The target is a predicted epimerase from Methanopyri, related to ribulose-5-phosphate 4-epimerase.

Target sequence: MKVPSSSLAGLRRTVAELCKEVHRAGLTIGGSGNVSVRSGRYVAVSPSGFRLSDVRPRHVPIVDVEGREVLGTTKPTSELLMHLSLYREVGDGVVIHTHSPYLTALVHSGNRPPETEDLRRSVGEIVWVEYQPPGSERLAEAVAKVARKPMVAALERHGGLVVADRPEAALRLAEALEEAARLAVLRPHP

Starting binder sequence: MKEKKSVDEIVDGDKVRLIQDGNTIRIKLGDTFYRIEVKDGKVKMFKKEKGKKLKELNKEEIRKNLNELVNYVDDPVDDIADLVKLLD

Modelled complex:
Amino acid sequence: MKVPSSSLAGLRRTVAELCKEVHRAGLTIGGSGNVSVRSGRYVAVSPSGFRLSDVRPRHVPIVDVEGREVLGTTKPTSELLMHLSLYREVGDGVVIHTHSPYLTALVHSGNRPPETEDLRRSVGEIVWVEYQPPGSERLAEAVAKVARKPMVAALERHGGLVVADRPEAALRLAEALEEAARLAVLRPHP
Amino acid sequence: MKEKKSVDEIVDGDKVRLIQDGNTIRIKLGDTFYRIEVKDGKVKMFKKEKGKKLKELNKEEIRKNLNELVNYVDDPVDDIADLVKLLD
Repeated sequence: MKVPSSSLAGLRRTVAELCKEVHRAGLTIGGSGNVSVRSGRYVAVSPSGFRLSDVRPRHVPIVDVEGREVLGTTKPTSELLMHLSLYREVGDGVVIHTHSPYLTALVHSGNRPPETEDLRRSVGEIVWVEYQPPGSERLAEAVAKVARKPMVAALERHGGLVVADRPEAALRLAEALEEAARLAVLRPHP
Repeated sequence: MKEKKSVDEIVDGDKVRLIQDGNTIRIKLGDTFYRIEVKDGKVKMFKKEKGKKLKELNKEEIRKNLNELVNYVDDPVDDIADLVKLLD
């Protein structure tokens, strides 16, 4: 799976394939979670109202970096502002936003996921983003202030967020974030 | 020279048939027929609706109809999505 530099059809295929991979990895609950890919002035983004496993290329709209419609009439994810704000800071790449089971349980309890060795070596630290309303301009602003590539973030009382150069790298970071959360949740308590 | 490609499926209850032959793409969506010709980086598009004559579309009409058609086309047919780039 790769990001084609100038093919709109390729971007739509990449997002659809990544949506299926995110679902297969157990990183979403119900219809939650969203994915996008930016190449140049184009952002292909997962649609709202779909389970990620049901997303096909024809469902993936393309917008520009300002959110103006370029291609397709399917409604983008409700988190579009967050995705766009990240891309304006980091340039081309891939963004995955998750609502994975263990991470969600952890961040809704006010707890931060620990940096595992894998995460420390790849991104350094996990970025903590204090609560902002989902879908809001405030959330988009908050993530933009800390945006970097690669990045792994935990969003207080919300979920996970990863930024990377390539789809497979973003997926591995999202999986590593959930594993870190799983280990923290399953630890014996004194 | 591109190889011939074809798609024949039902999308959201609408029958879609698409045939790509070189630089010409023919699409039937329900009772509506489209012919798209790409030459020298330029796009011509023709539309035939039930009960109407075949019409050559202007640039704005091409953009509108391409934007609709991409909602019915998945992966295996090259570049309908990318034709939008030729209108700029």

Every structure and binding outcome here comes from computation, not from experiment.

## Variant 1

The swap Val73Glu puts a charge on a binder loop where valine only grazes target Arg58. The variant is predicted to bind worse than the starting design, which remains the parent sequence. The model cannot place it reliably on the target, and so slight an original contact does not explain why.

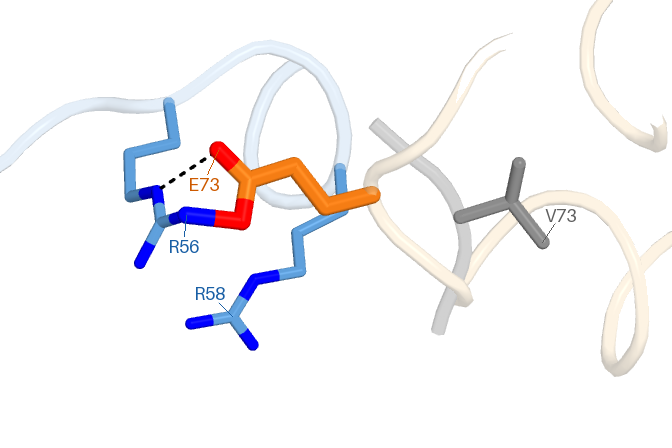
Val73Glu is shown with target Arg56 and Arg58, with the old side chain gray, the new one orange and target residues blue. Each close-up shows one of several predicted models, with close polar atoms joined by dashes; the description keeps to bonds found in a majority of the models.

## Variant 2

Val70Glu replaces a helix 1 valine that rests against target Arg12 and Leu71 and hydrogen-bonds to Arg12 through its backbone. Computed binding goes down sharply, and the swap is dropped. No dependable complex emerges, probably because a carboxylate is costly to bury beside a leucine.

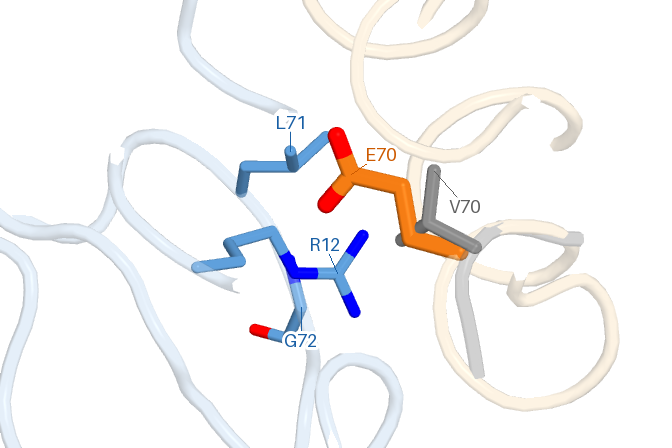
Val70Glu is overlaid on the parent's pose, beside target Arg12, Leu71 and Gly72.

## Variant 3

Lys85Gly and Asp88Leu come together. In helix 2, Lys85 lies against target Leu8 and Tyr42 and hydrogen-bonds to the Ser6 backbone, while the terminal Asp88 pairs with target Arg41. Computed binding is about unchanged, and the parent sequence stays. Gly85 hardly reaches target Leu8, and binder Asp82 loses its packing, but Leu88 meets target Tyr42 and binder Arg63 bonds to the target's Val70 backbone. These gains and losses may cancel.

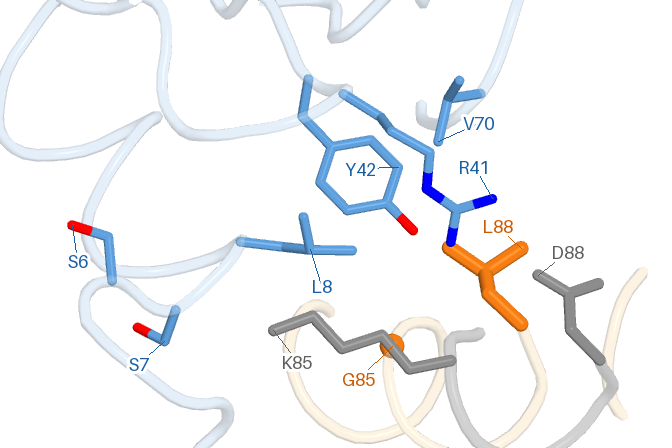
Lys85Gly and Asp88Leu appear with target Ser6, Leu8, Arg41 and Tyr42.

## Variant 4

Pro76Glu changes a helix 2 residue with no lasting target contact, and Lys85Leu replaces the lysine beside target Ser6, Leu8 and Tyr42. The pair far outperforms the parent sequence in silico and is carried forward. Leu85 retains the Leu8 and Tyr42 contacts without the Ser6 bond. Binder Asp75 loses its salt bridge to target Arg13, and binder Asp82 its packing against target Leu8. Leucine plausibly suits this nonpolar patch better than a charged lysine, though the gain cannot be assigned to either swap alone.

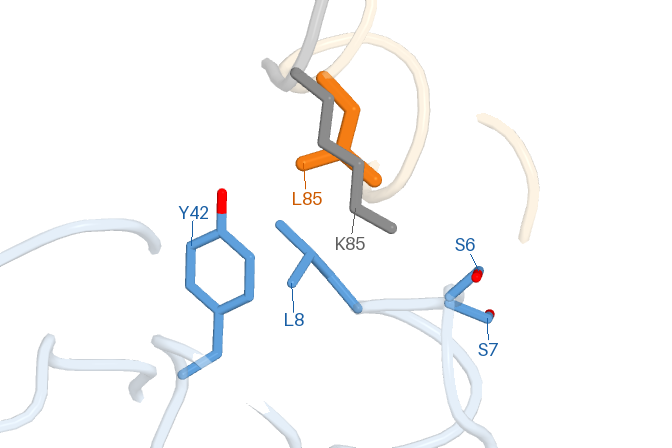
Lys85Leu is shown with target Ser6, Leu8 and Tyr42.

## Variant 5

This variant combines Val70Met, Asn71Thr and Asp75Gln. Val70 contacts target Arg12 and Leu71, its helix neighbor Asn71 hydrogen-bonds to target Thr73, and Asp75 brushes target Arg13 from the loop. By the model, the variant is much less likely to bind, and it is discarded. It has no well-defined placement. Methionine may be too long for the valine's site, but the other swaps could also contribute.

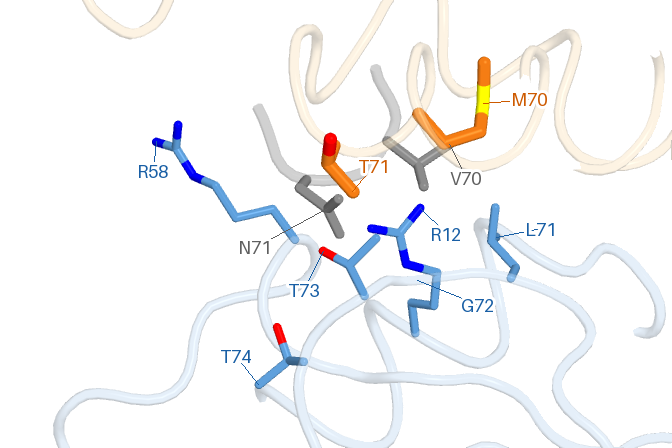
Val70Met and Asn71Thr appear with target Arg12, Leu71 and Thr73.

## Variant 6

Asn71Leu removes the amide that bonds to target Thr73. In helix 2, Asp78Glu lengthens a residue without a stable partner, and Ala81Thr enlarges one nestled against target Leu8 and Ala9. The set is computed to be strongly unfavorable and is not kept. With no reliable complex to inspect, lost hydrogen bonds and crowding at position 81 are both plausible causes.

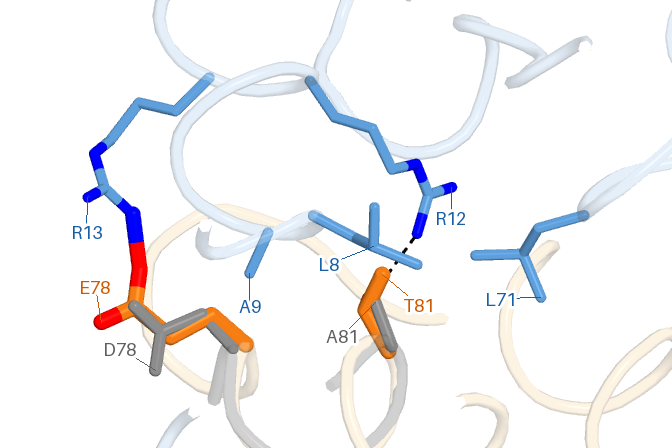
Ala81Thr and Asp78Glu are shown with target Leu8, Ala9, Arg12 and Arg13.

## Variant 7

Asp78Phe replaces the same unpartnered aspartate, while Leu85Ile reshapes the side chain touching target Leu8 and Tyr42. Predicted binding is about level, so the parent sequence is retained. Phe78 finds no lasting partner, and Ile85 keeps only Leu8. New contacts from binder Asn67 to target Leu71, and from the binder's Asp75 backbone to target Arg13, may compensate.

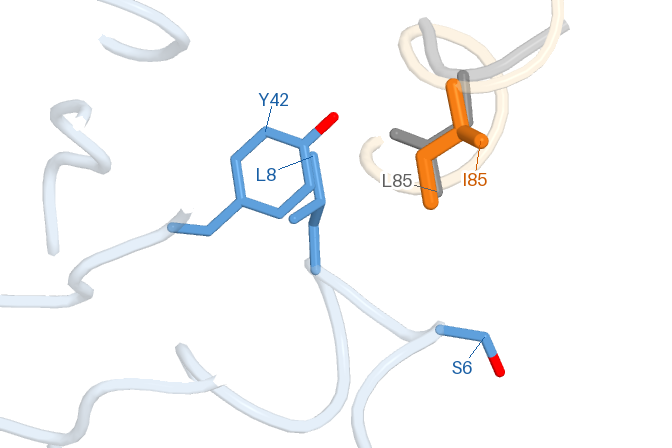
Leu85Ile is drawn with target Ser6, Leu8 and Tyr42.

## Variant 8

Asp75Pro, Glu76Pro and Val77Phe span the junction of the loop and helix 2. Asp75 skims target Arg13, and the other two have no persistent target contact. The variant is predicted to bind better and becomes the parent sequence. Pro75 now sits against target Arg13 and Pro57, while Pro76 and Phe77 stay off the interface. Binder Asp74 and Ala81 lose their packing with target Pro57 and Leu8, respectively. The new contacts or a stiffer junction may help, but the individual contributions are unresolved.

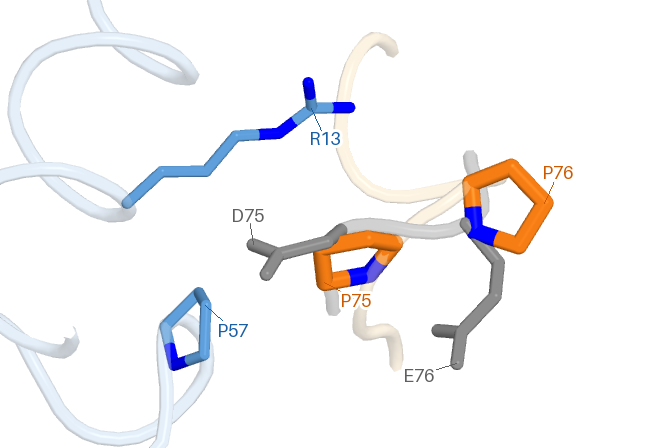
Asp75Pro and Glu76Pro appear with target Arg13 and Pro57.

## Variant 9

Asp12Leu and Asp74Tyr remove two loop acids. Asp12 only grazes target Arg58, whereas Asp74 forms salt bridges with target Arg56 and Arg58 and bonds to the Arg58 backbone. Computed binding goes down steeply, and neither swap is kept. The model settles on no clear complex, most likely because tyrosine cannot supply the compact negative charge that suits these arginines, although Asp12Leu may share the blame.

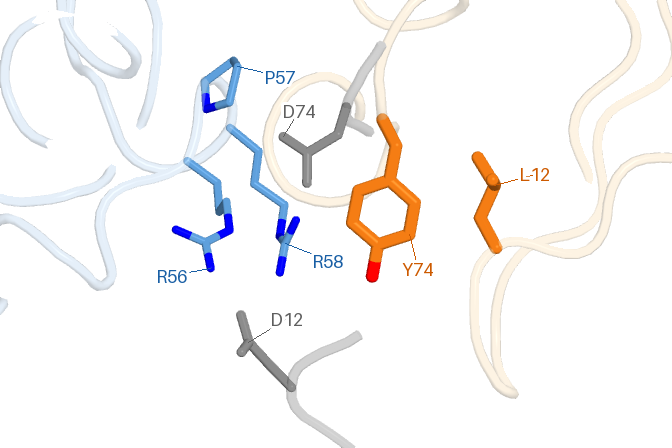
Asp74Tyr and Asp12Leu are shown with target Arg56, Pro57 and Arg58.

## Variant 10

Asn71Ser shortens the residue bonded to target Thr73, and Asp79Gln neutralizes a helix 2 acid paired with target Arg13. The variant roughly matches the parent sequence in silico and is not adopted. Ser71 still bonds to Thr73, though no longer to its backbone, and Gln79 only skims target Ala9 and Arg13. A small polar residue seems sufficient at 71, and the salt bridge from 79 appears dispensable here.

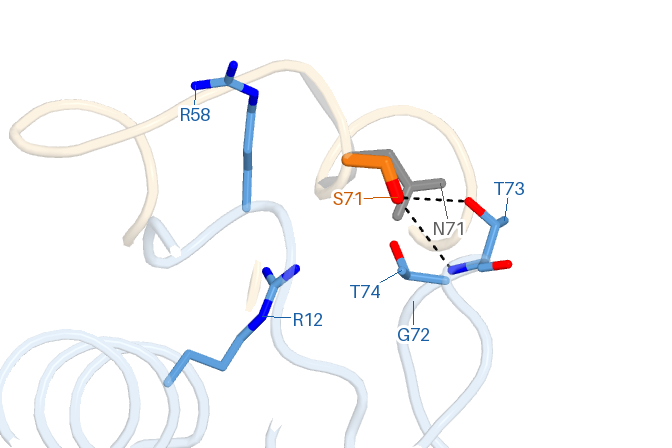
Asn71Ser is drawn with target Gly72, Thr73 and Thr74.

## Variant 11

The swaps are Asn67Leu, Pro76Ser and Asp78Pro. Asn67 in helix 1 hydrogen-bonds to the target's Gly72 backbone, Pro76 has no stable partner, and Asp78 now forms a salt bridge with target Arg13. This variant underperforms badly in silico and is set aside. It cannot be placed with confidence. Lost polar contacts could be responsible, as could distortion of helix 2 by the relocated proline.

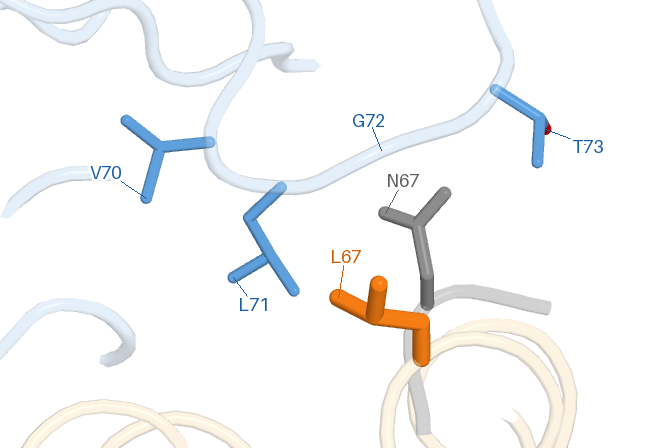
Asn67Leu appears with target Leu71, Gly72 and Thr73.

## Variant 12

Leu85Phe puts an aromatic ring where leucine meets target Leu8 and Tyr42. The swap is computed to be about neutral, so leucine stays. Phenylalanine touches the same residues, suggesting that this patch accepts hydrophobic side chains of several shapes.

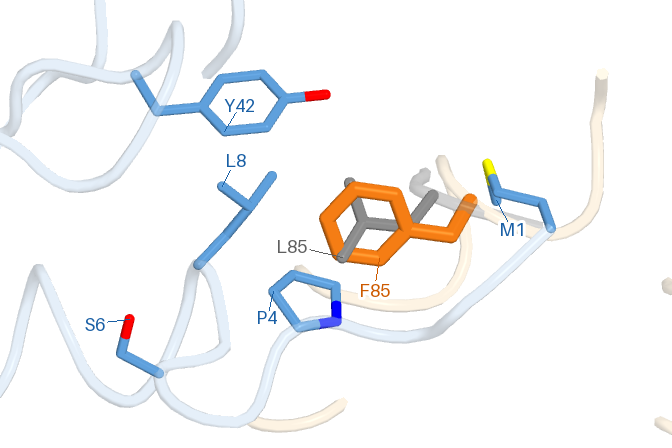
Leu85Phe is shown with target Pro4, Ser6, Leu8 and Tyr42.

## Variant 13

Pro76Glu, this time alone, replaces a proline with no lasting target contact. The variant is predicted to bind far worse, and proline is retained. Glu76 also has no partner, but binder Asp79 loses its salt bridge to target Arg13, and binder Asp82 its hydrogen bond to target Ser7. The effect is probably indirect, through the positioning of helix 2. This hints that Lys85Leu drove the gain in variant 4, although the neighbors at 75 and 77 have since changed.

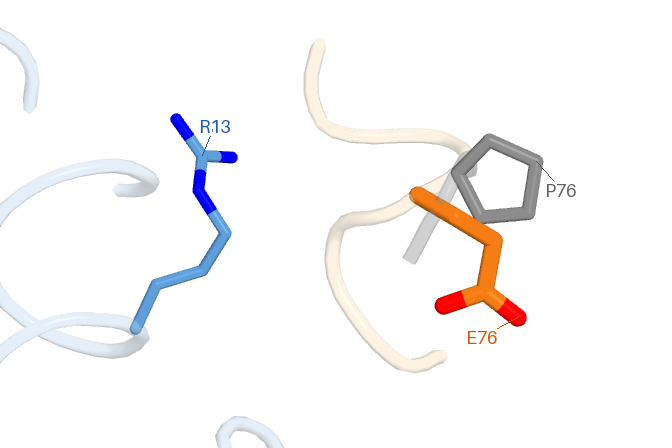
Pro76Glu is drawn with target Arg13.

## Variant 14

Asp82Thr alters a helix 2 residue that hydrogen-bonds to target Ser7 and to the backbone of Leu8 and Ala9. The swap is computed to be highly unfavorable and is rejected. Thr82 merely leans against target Leu8. Aspartate likely caps the exposed backbone amides at the start of this target helix, a role the neutral, branched threonine does not fill here.

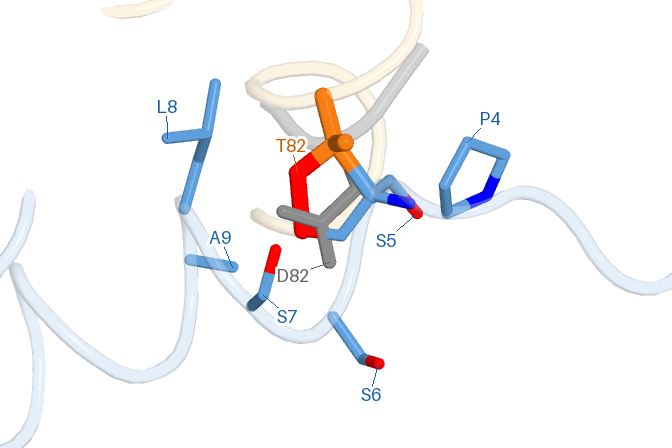
Asp82Thr appears with target Ser7, Leu8 and Ala9.

## Variant 15

Asn67His changes the residue bonded to target Gly72, and Asp74Tyr removes the acid paired with target Arg56 and Arg58. By the model, binding is far less likely, and the parent sequence stands. His67 keeps the Gly72 bond and adds contacts with target Glu69, Leu71 and Thr73. Tyr74, however, holds no contact, and binder Pro75 leaves target Arg13 and Pro57. Together with variant 9, this suggests that Asp74 anchors the loop, though neither variant isolates it.

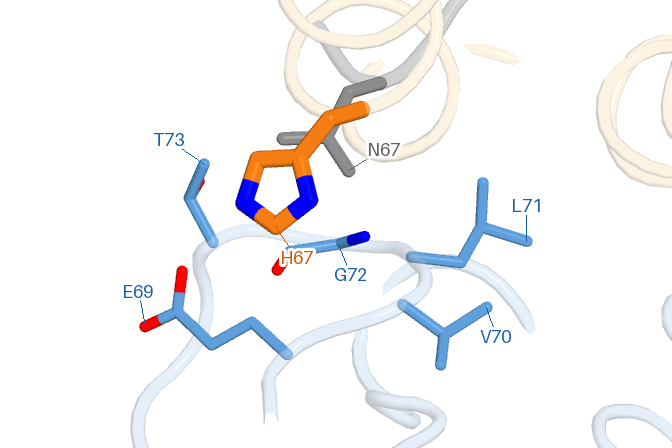
Asn67His is shown with target Glu69, Leu71, Gly72 and Thr73.

## Variant 16

Leu18Ala trims a residue in the binder's second strand that has no persistent contact with the target. Computed binding goes up, and the swap is kept. Ala18 is also off the interface, so the contacts do not explain the gain.

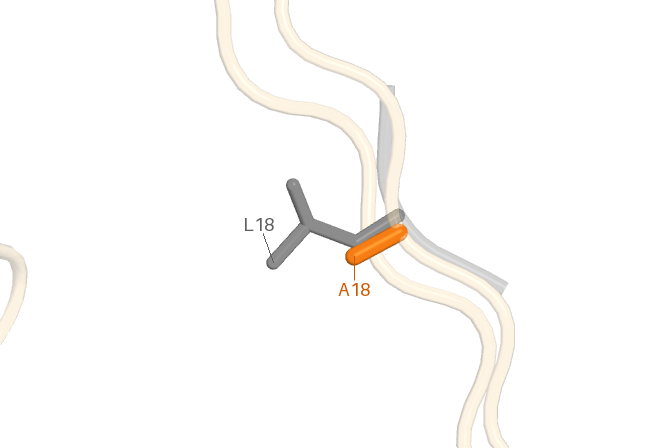
Leu18Ala is shown with no target residue near enough to draw.

## Final design

The best design comes from variant 16. It carries Leu18Ala, Asp75Pro, Val77Phe and Lys85Leu, has a confidently modelled interface, and is predicted to bind far better than the start.

Final binder sequence: MKEKKSVDEIVDGDKVRAIQDGNTIRIKLGDTFYRIEVKDGKVKMFKKEKGKKLKELNKEEIRKNLNELVNYVDPPFDDIADLVLLLD

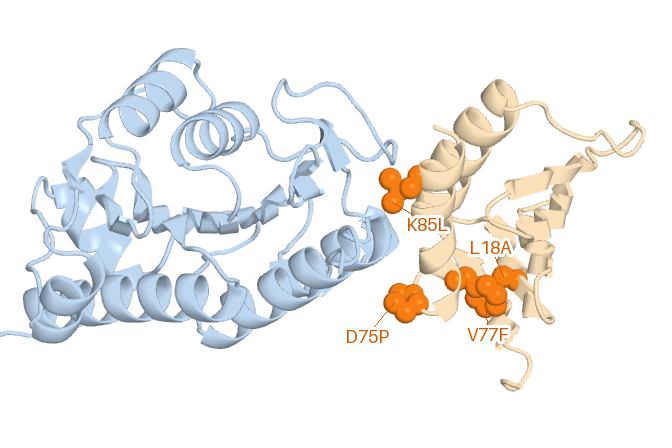
The final complex shows the target in pale blue and the binder in pale orange, with side chains that differ from the start as orange spheres.

The predictions favor a binder with two aspartate anchors: Asp82 at target Ser7, Leu8 and Ala9 and, on less direct evidence, Asp74 at target Arg56 and Arg58. They also favor valine at 70 against target Arg12 and Leu71, and a hydrophobic residue at 85 near target Leu8 and Tyr42, where leucine, isoleucine and phenylalanine fare similarly.

Combined swaps more tentatively support asparagine at 67 and asparagine or serine at 71 for hydrogen bonds to target Gly72 and Thr73, proline at 75 against target Arg13 and Pro57, and a small alanine at 81. The predictions argue against glutamate at 70 or 73, tyrosine at 74, threonine at 82 and, once Pro75 and Phe77 are present, glutamate in place of Pro76.